# Fitting a nanobody to a rust fungus HPt protein

The target is an HPt domain-containing protein from *Puccinia graminis* f. sp. *tritici*, or possibly one domain of it: MSSGIINSLIIAEIAQHGYDHLESVIRSYLSRSIPTIRELERLVETSEYERLAEEANFLKRIAASMGVTRVHVLSTSIAIQSKSNPLRHEHLQLVQQIRLLQRQNSRAEEELLHILSSRRRR

The starting binder is a nanobody (VHH) of 121 residues: EVQLVESGGGLVQAGGSLRLSCAASGRTFGIEEMGWFRQAPGKERTFVARINWSDGSTYYADSVKGRFTISRDNAKNTVYLQMNSLKPEDTAIYYCAAFVKISKNRRKLYWGQGTQVTVSS

Predicted structure:
């Protein structure tokens, strides 16, 4: 389990409540995070920075509670930058950060699904 | 088995500092991560801070970032939590946790008994 992508202490705490609970929490995270990142991609393209900050803050909260550490860090940075009324240069930086965010969430999805398969109930 | 013993809790005024310690004993060679959780009265236990045992990388909850510092002493199998600029909302029982590899495909989370931190306004 990679310490840079998933906070294993948080996952283990959730897992103490059983596999069905762990699966429910993981699937809830994926069902919410994936569309949110798709919306971030759309909002940066249309320069809707106020909405972008709102969506990034939502992602920040759910990533923190699931222990998805890279997504948590990136969404925090995106939210802060979106509030600062981005100039042209800062806009390009936001686009690049959102692309990295999508890749990191895809890696988190792989790790989270692997955790489920490795802990499957007997 | 791994046993965890916390110390350093107590009563402190807002703005003050405390340092918590957690010593691990038993099968400690399998420790991969250690960290702190806290539980305020009537609330669920929540994550505070984590340190990776091999590379020393750290991770913090938003509510404590910039105020709390987690550190380790691998020789003593001890993790520390330096808590600065304490606020009344930091009042909680603080639990040490260790994530330990117990076999090739099995890991287990161990908990200490907890230490009370009370921050008066």
């Amino acid at each position: 389990m990679s310490s840079g992508i998933i906070n294993s202490l948080i996952i283990a705490e959730i897992a103490q409540h059983g596999y069905d609970h762990l699966e429910s929490v993981i699937r809830s995270y994926l069902s919410r995070s994936i569309p949110t990142i798709r919306e971030l991609e759309r909002l940066v393209e249309t320069s809707e920075y106020e909405r972008l900050a709102e969506e990034a803050n939502f992602l920040k909260r759910i990533a923190a509670s699931m222990g998805v550490t890279r997504v948590h860090v990136l969404s925090t940075s995106i939210a802060i930058q979106s509030k600062s009324n981005p100039l042209r240069h800062e806009h390009l930086q936001l686009v690049q950060q959102i692309r990295l965010l999508q890749r990191q969430n895809s890696r988190a999805e792989e790790e989270l699904l692997h955790i489920l398969s490795s802990r499957r109930r007997r | 088995e791994v046993q965890l013993v916390e110390s350093g809790g107590g009563l402190v005024q807002a703005g003050g500092s405390l340092r918590l310690s957690c010593a691990a004993s038993g099968r400690t060679f399998g420790i991969e991560e250690m960290g702190w959780f806290r539980q305020a009265p009537g609330k669920e236990r929540t994550f505070v801070a984590r340190i990776n045992w091999s590379d020393g990388s750290t991770y913090y909850a938003d509510s404590v970032k910039g105020r709390f510092t987690i550190s380790r002493d691998n020789a003593k199998n001890t993790v520390y939590l330096q808590m600065n600029s304490l606020k009344p909302e930091d009042t909680a029982i603080y639990y040490c946790a260790a994530f330990v590899k117990i076999s090739k495909n099995r890991r287990k989370l161990y908990w200490g008994q907890g230490t009370q931190v009370t921050v008066s306004s």

The site centres on a helical stretch near the target's N-terminus, with S8, L9, I10, A12, E13 and Q16, and takes in target N7 in the preceding loop and H72 farther along the chain. The nanobody meets it with its CDR loops and its framework aromatics F37, F47 and W111. Numbering is sequential along each chain, and residues below belong to the binder unless assigned to the target. All structures and binding effects come from building and evaluating computer models, and none is measured.

## CDR1 and CDR2 at the start of the helix

What happens with E33A/W53L/S54P? This mutant is predicted to diminish binding greatly. In the starting design, E33 hydrogen-bonds to target S8 and rests against target L9, while W53 and S54 have no lasting contact. The mutant has no reliable placement, so its contacts cannot be read. Alanine cannot make that side-chain hydrogen bond, and proline may distort CDR2, but we cannot separate the mutations. The start remains our working design, the best so far and the base for the next mutant.

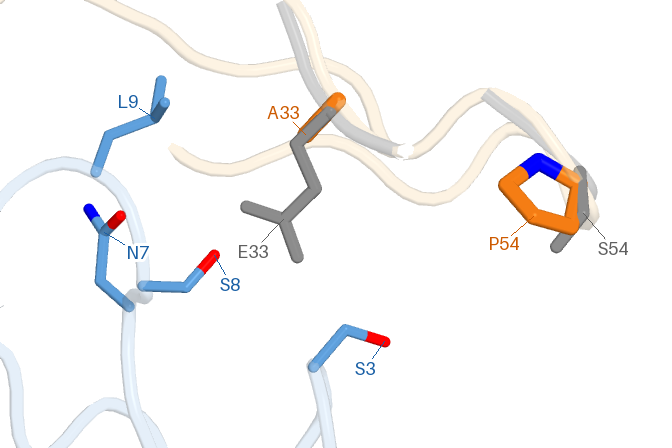
E33A and S54P are overlaid on the starting pose near target S3, N7, S8 and L9, with old side chains gray, new ones orange and target residues blue. Here and below, any dashes link polar atoms that lie close in one sampled model; the discussion ignores those that don't recur across predictions.

How about E33Y/R50N/Y59S? Here too, the prediction is sharply diminished binding. Besides altering E33, it replaces R50, which lies against target N7 and L9, and Y59, which touches target N7 and T69 and hydrogen-bonds to target H72. No dependable complex emerges. Perhaps too much changes around the start of the helix at once.

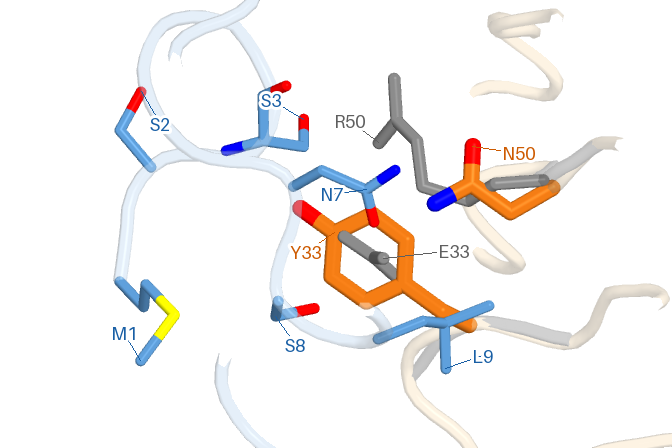
E33Y and R50N are drawn on the starting pose beside target M1, S2, S3, N7, S8 and L9.

What does Y59T do alone? It is predicted to boost binding greatly, and it joins the working design. Threonine gives up the tyrosine's reach to target T69 and H72 and only grazes target N7. Elsewhere, the backbone of L109 gains a hydrogen bond to target Q16. One reading is that removing the ring lets the nanobody settle better along the helix. A residue rich in contacts can still be worth replacing.

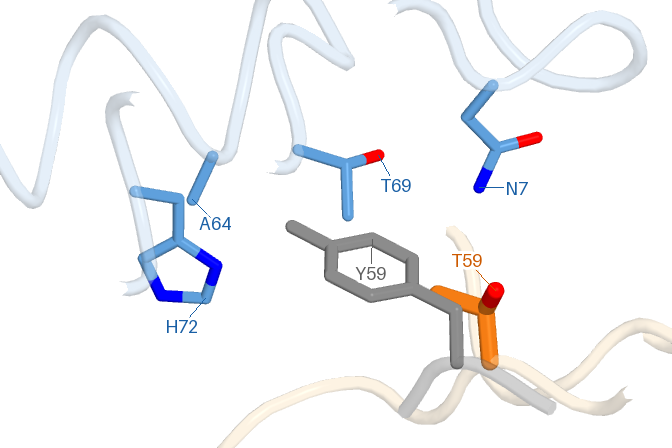
Y59T is shown with target N7, A64, T69 and H72.

## Around target N7 and L9

What follows from G35S, in CDR1? The models predict severely diminished binding. G35 just brushes target L9, and with serine the nanobody finds no convincing position. Glycine has no side chain, so it may leave the space that the target's leucine needs. Even serine would add bulk there, along with a polar hydroxyl.

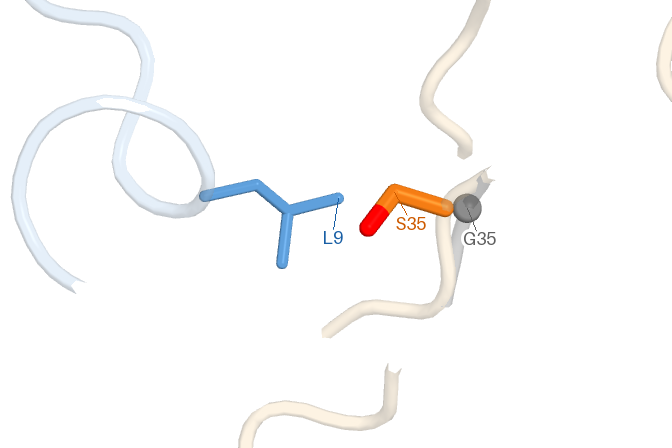
G35S is placed on the working design's pose next to target L9.

And R50P, in CDR2? Proline is expected to diminish binding by a wide margin. In the working design, R50 hydrogen-bonds to target N7 and leans on target N7 and L9, whereas the mutant's placement is uncertain. Proline has no polar side chain to offer the asparagine, and its ring restricts the backbone, which could disturb the strand leading into the loop.

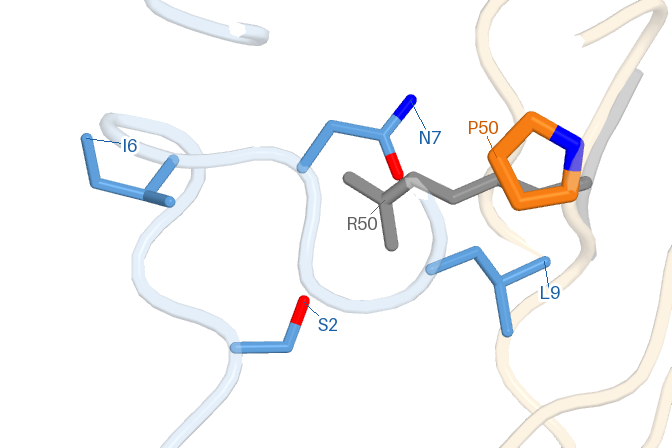
R50P is overlaid on the working design's pose among target S2, I6, N7 and L9.

Where does E33R/R50N/L109F take us? It leads to greatly diminished predicted binding. Beforehand, E33 touches target L9, R50 engages target N7 and L9, and L109 in CDR3 lies along target A12, E13 and Q16. Afterwards there is no trustworthy arrangement to inspect. The charge reversal at position 33 is a possible cause, but this combination cannot establish it.

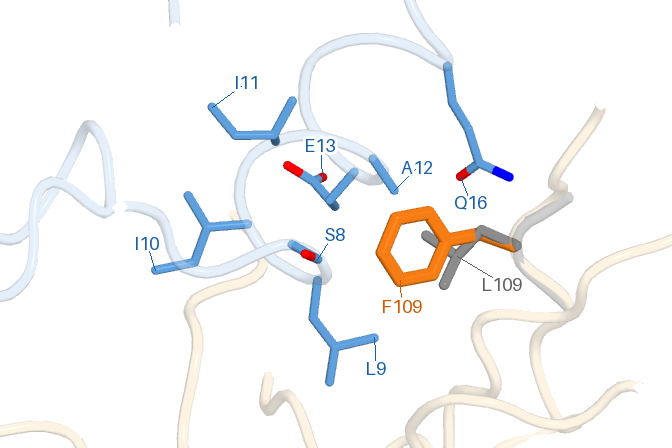
L109F is drawn on the working design's pose against the target helix, including L9, A12, E13 and Q16.

What if we make R50K? Predicted binding is essentially unchanged, so arginine stays. Lysine keeps the positive charge and still rests on target N7 and L9, though the hydrogen bond to target N7 disappears, as does E33's packing against target L9. Apparently one long, flexible side chain can stand in for another here.

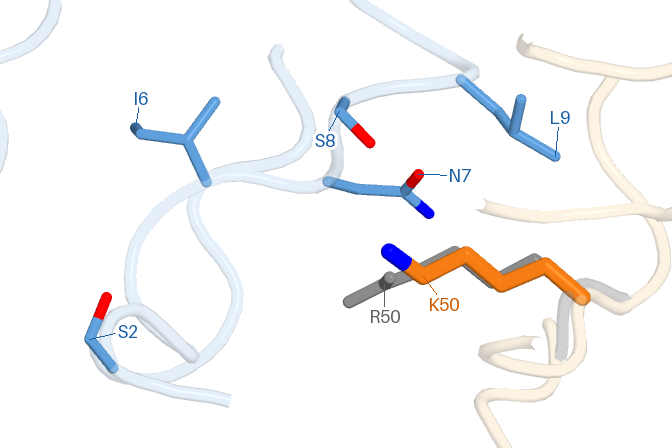
R50K appears with target S2, I6, N7, S8 and L9.

How does R50S compare? Serine is predicted to boost binding, and we carry it forward with Y59T. It keeps a hydrogen bond to target N7 while shedding arginine's packing. Other contacts go too: F47 with target N7, F99 with target L9, and the L109 backbone bond to target Q16. The contacts alone do not explain the gain. A short polar residue may satisfy the asparagine without the cost of confining a long, charged chain.

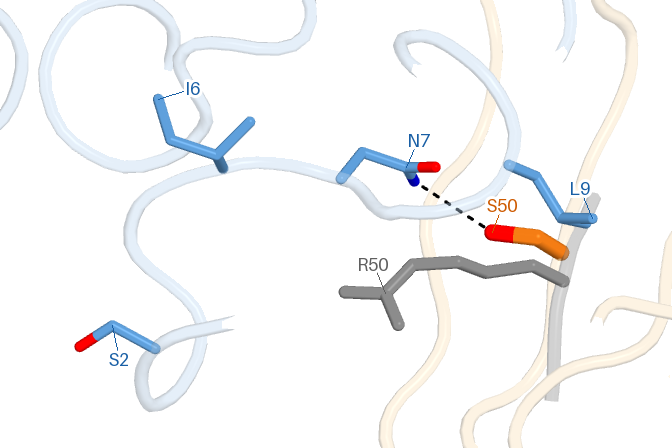
R50S is shown beside target S2, I6, N7 and L9.

What about a hydrophobic residue at position 35, with G35L? It is computed to diminish binding heavily. Glycine's light touch on target L9 gives way to a complex that cannot be placed with confidence. Leucines often pack well together, but only given room. Since polar serine and nonpolar leucine both fare badly, space or glycine's backbone freedom probably matters more than polarity.

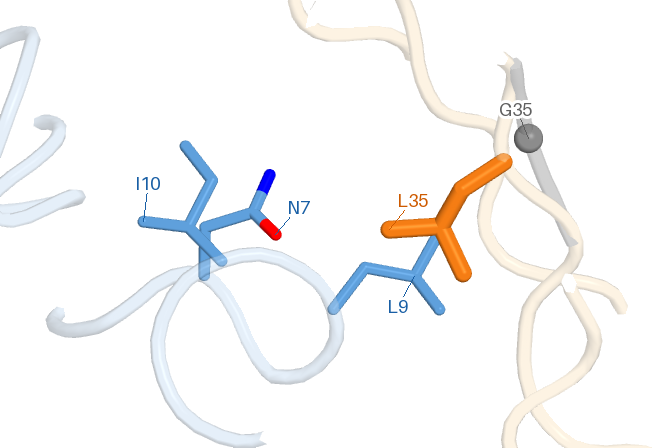
G35L is set on the working design's pose near target N7, L9 and I10.

## CDR3 and CDR1 along the helix face

What comes of E32D/F99L/K108R? Together these mutations are predicted to boost binding, and all three enter the working design. L99 lies against target S8 and A12, just as phenylalanine does, while positions 32 and 108 make no persistent target contact before or after. Leucine may fit those small target residues more comfortably, or the other mutations may influence loop shape. None can claim the credit alone.

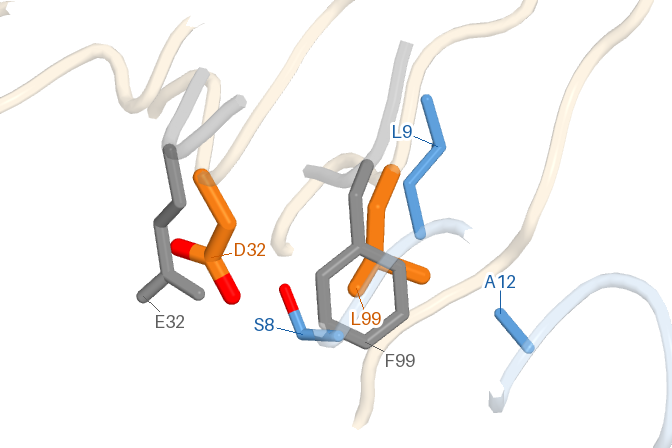
F99L and E32D are shown with target S8, L9 and A12.

How does G35W/S57Q/L109S fare? Modelled binding is much diminished. In the working design, G35 skims target L9, S57 skims target M1 and S3, and L109 covers target A12 and E13. The mutant yields no reliable binding geometry. Tryptophan at 35 is a natural suspect, given the single mutations there, though serine at 109 also removes nonpolar surface.

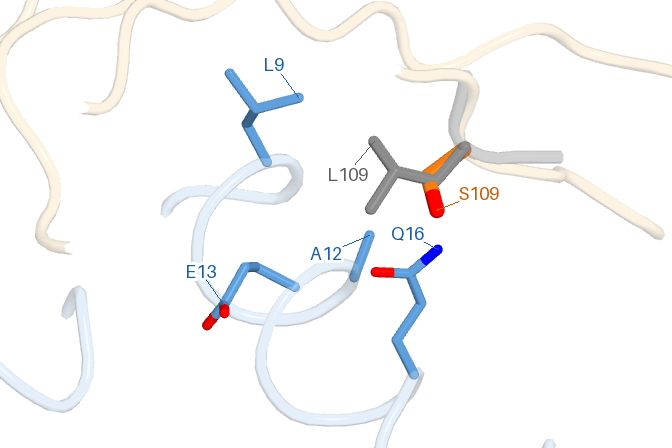
L109S is overlaid on the working design's pose with target L9, A12, E13 and Q16.

What does L109F do by itself? It leaves predicted binding about level, and leucine stays. The ring keeps contact with target A12 and E13 and extends to target L9 and Q16. Meanwhile, R45 loses its salt bridge with target E13, and W111 loses its hydrogen bond and packing with target Q16. The gains and losses plausibly cancel. This also suggests that L109F alone does not account for the result of E33R/R50N/L109F, although the background has since changed.

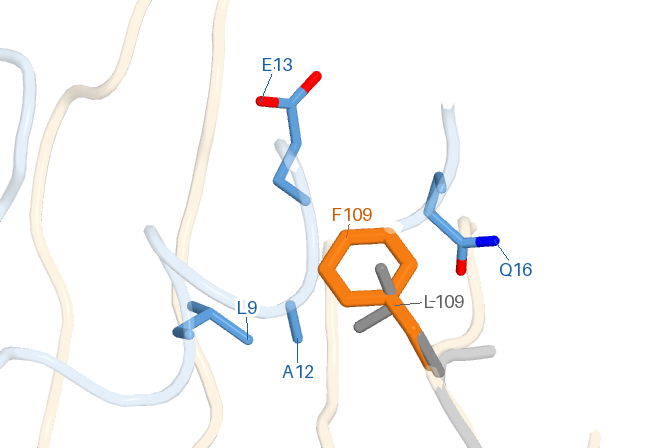
L109F is shown against target L9, A12, E13 and Q16.

And M34V, in CDR1? The prediction shows no appreciable change in binding, so methionine is kept. Either residue makes only glancing contact with target L9. The backbone of N105 gains a hydrogen bond to target R122, while A97 loses its packing against target L9. This position usually points into a nanobody's core, where another hydrophobic residue may serve equally well.

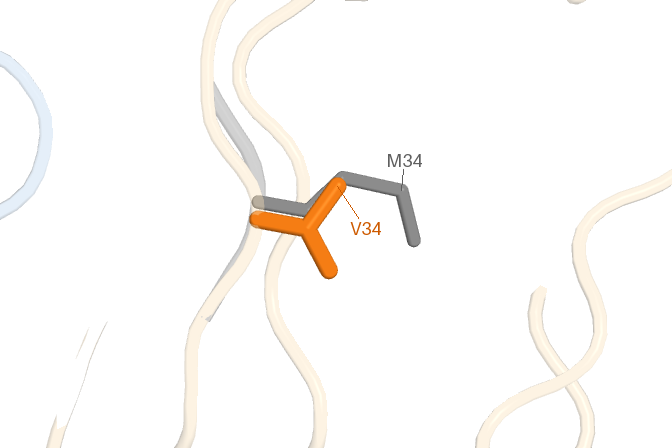
M34V is seen close up, with no target residue near enough to be drawn.

What is the effect of E33Q? Binding is predicted to hold steady, and the working design keeps glutamate. E33 packs against target L9, whereas glutamine only brushes target N7, S8 and L9. L99 shifts its packing from target A12 to target L9, and A97 loses its own packing on that leucine. Glutamine has nearly glutamate's shape, so the negative charge seems dispensable here.

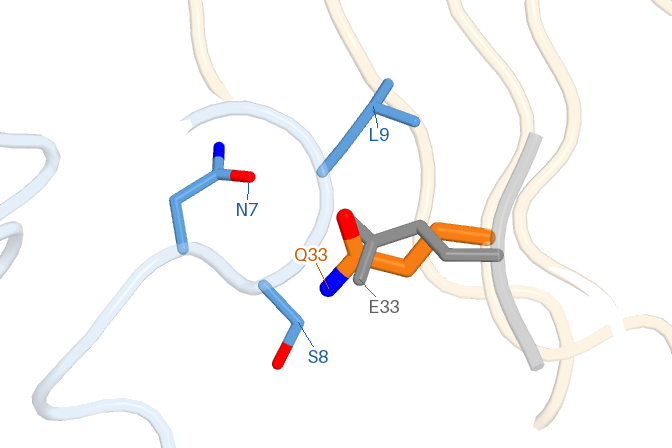
E33Q appears beside target N7, S8 and L9.

What happens with L109W? Tryptophan is predicted to diminish binding drastically. Leucine sits on target A12 and E13, but the mutant has no well-defined position on the target. Since phenylalanine is tolerated, the likely problem is the size or shape of the indole, which may crowd the helix or neighbouring binder residues.

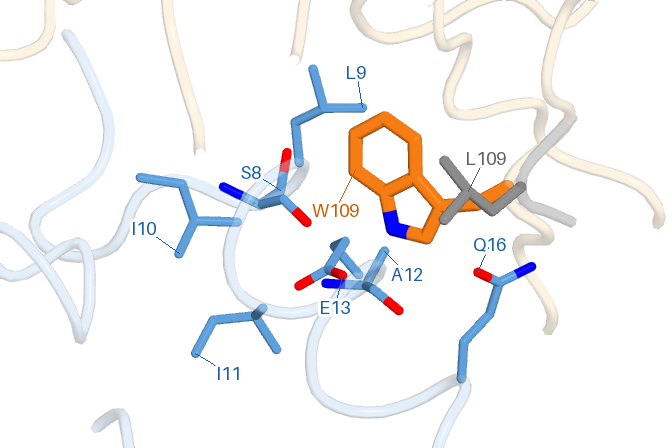
L109W is drawn on the working design's pose along the target helix, including L9, A12, E13 and Q16.

## The whole interface

The best design overall carries E32D/R50S/Y59T/F99L/K108R, a set predicted to boost binding greatly over the start: EVQLVESGGGLVQAGGSLRLSCAASGRTFGIDEMGWFRQAPGKERTFVASINWSDGSTTYADSVKGRFTISRDNAKNTVYLQMNSLKPEDTAIYYCAALVKISKNRRRLYWGQGTQVTVSS

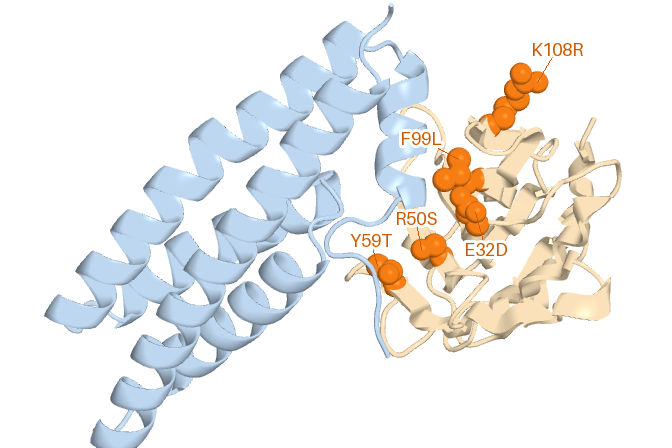
The final complex is shown with the target pale blue, the binder pale orange and the side chains that differ from the start as orange spheres.

So what does this target want from a binder? The predictions favor a hydrophobic cradle for its helix. F37, A97 and E33 pack around target L9, F47 meets target I10, L99 covers target S8 and A12, and L109 lies on target A12 and E13. Polar partners border this patch: R45 forms a salt bridge with target E13, W111 hydrogen-bonds to target Q16, and D62 to target H72. D55 also rests on target M1. Many of these positions are never varied, so their importance is inferred from contacts alone.

The clearest preference is for short hydroxyl side chains at 50 and 59, where serine and threonine both hydrogen-bond to target N7 in the final model. The predictions also favor glycine at 35, and accept glutamate or glutamine at 33, methionine or valine at 34, and leucine or phenylalanine at 109. Leucine at 99 is supported only together with D32 and R108. They argue against adding a side chain at 35, proline at 50 and tryptophan at 109.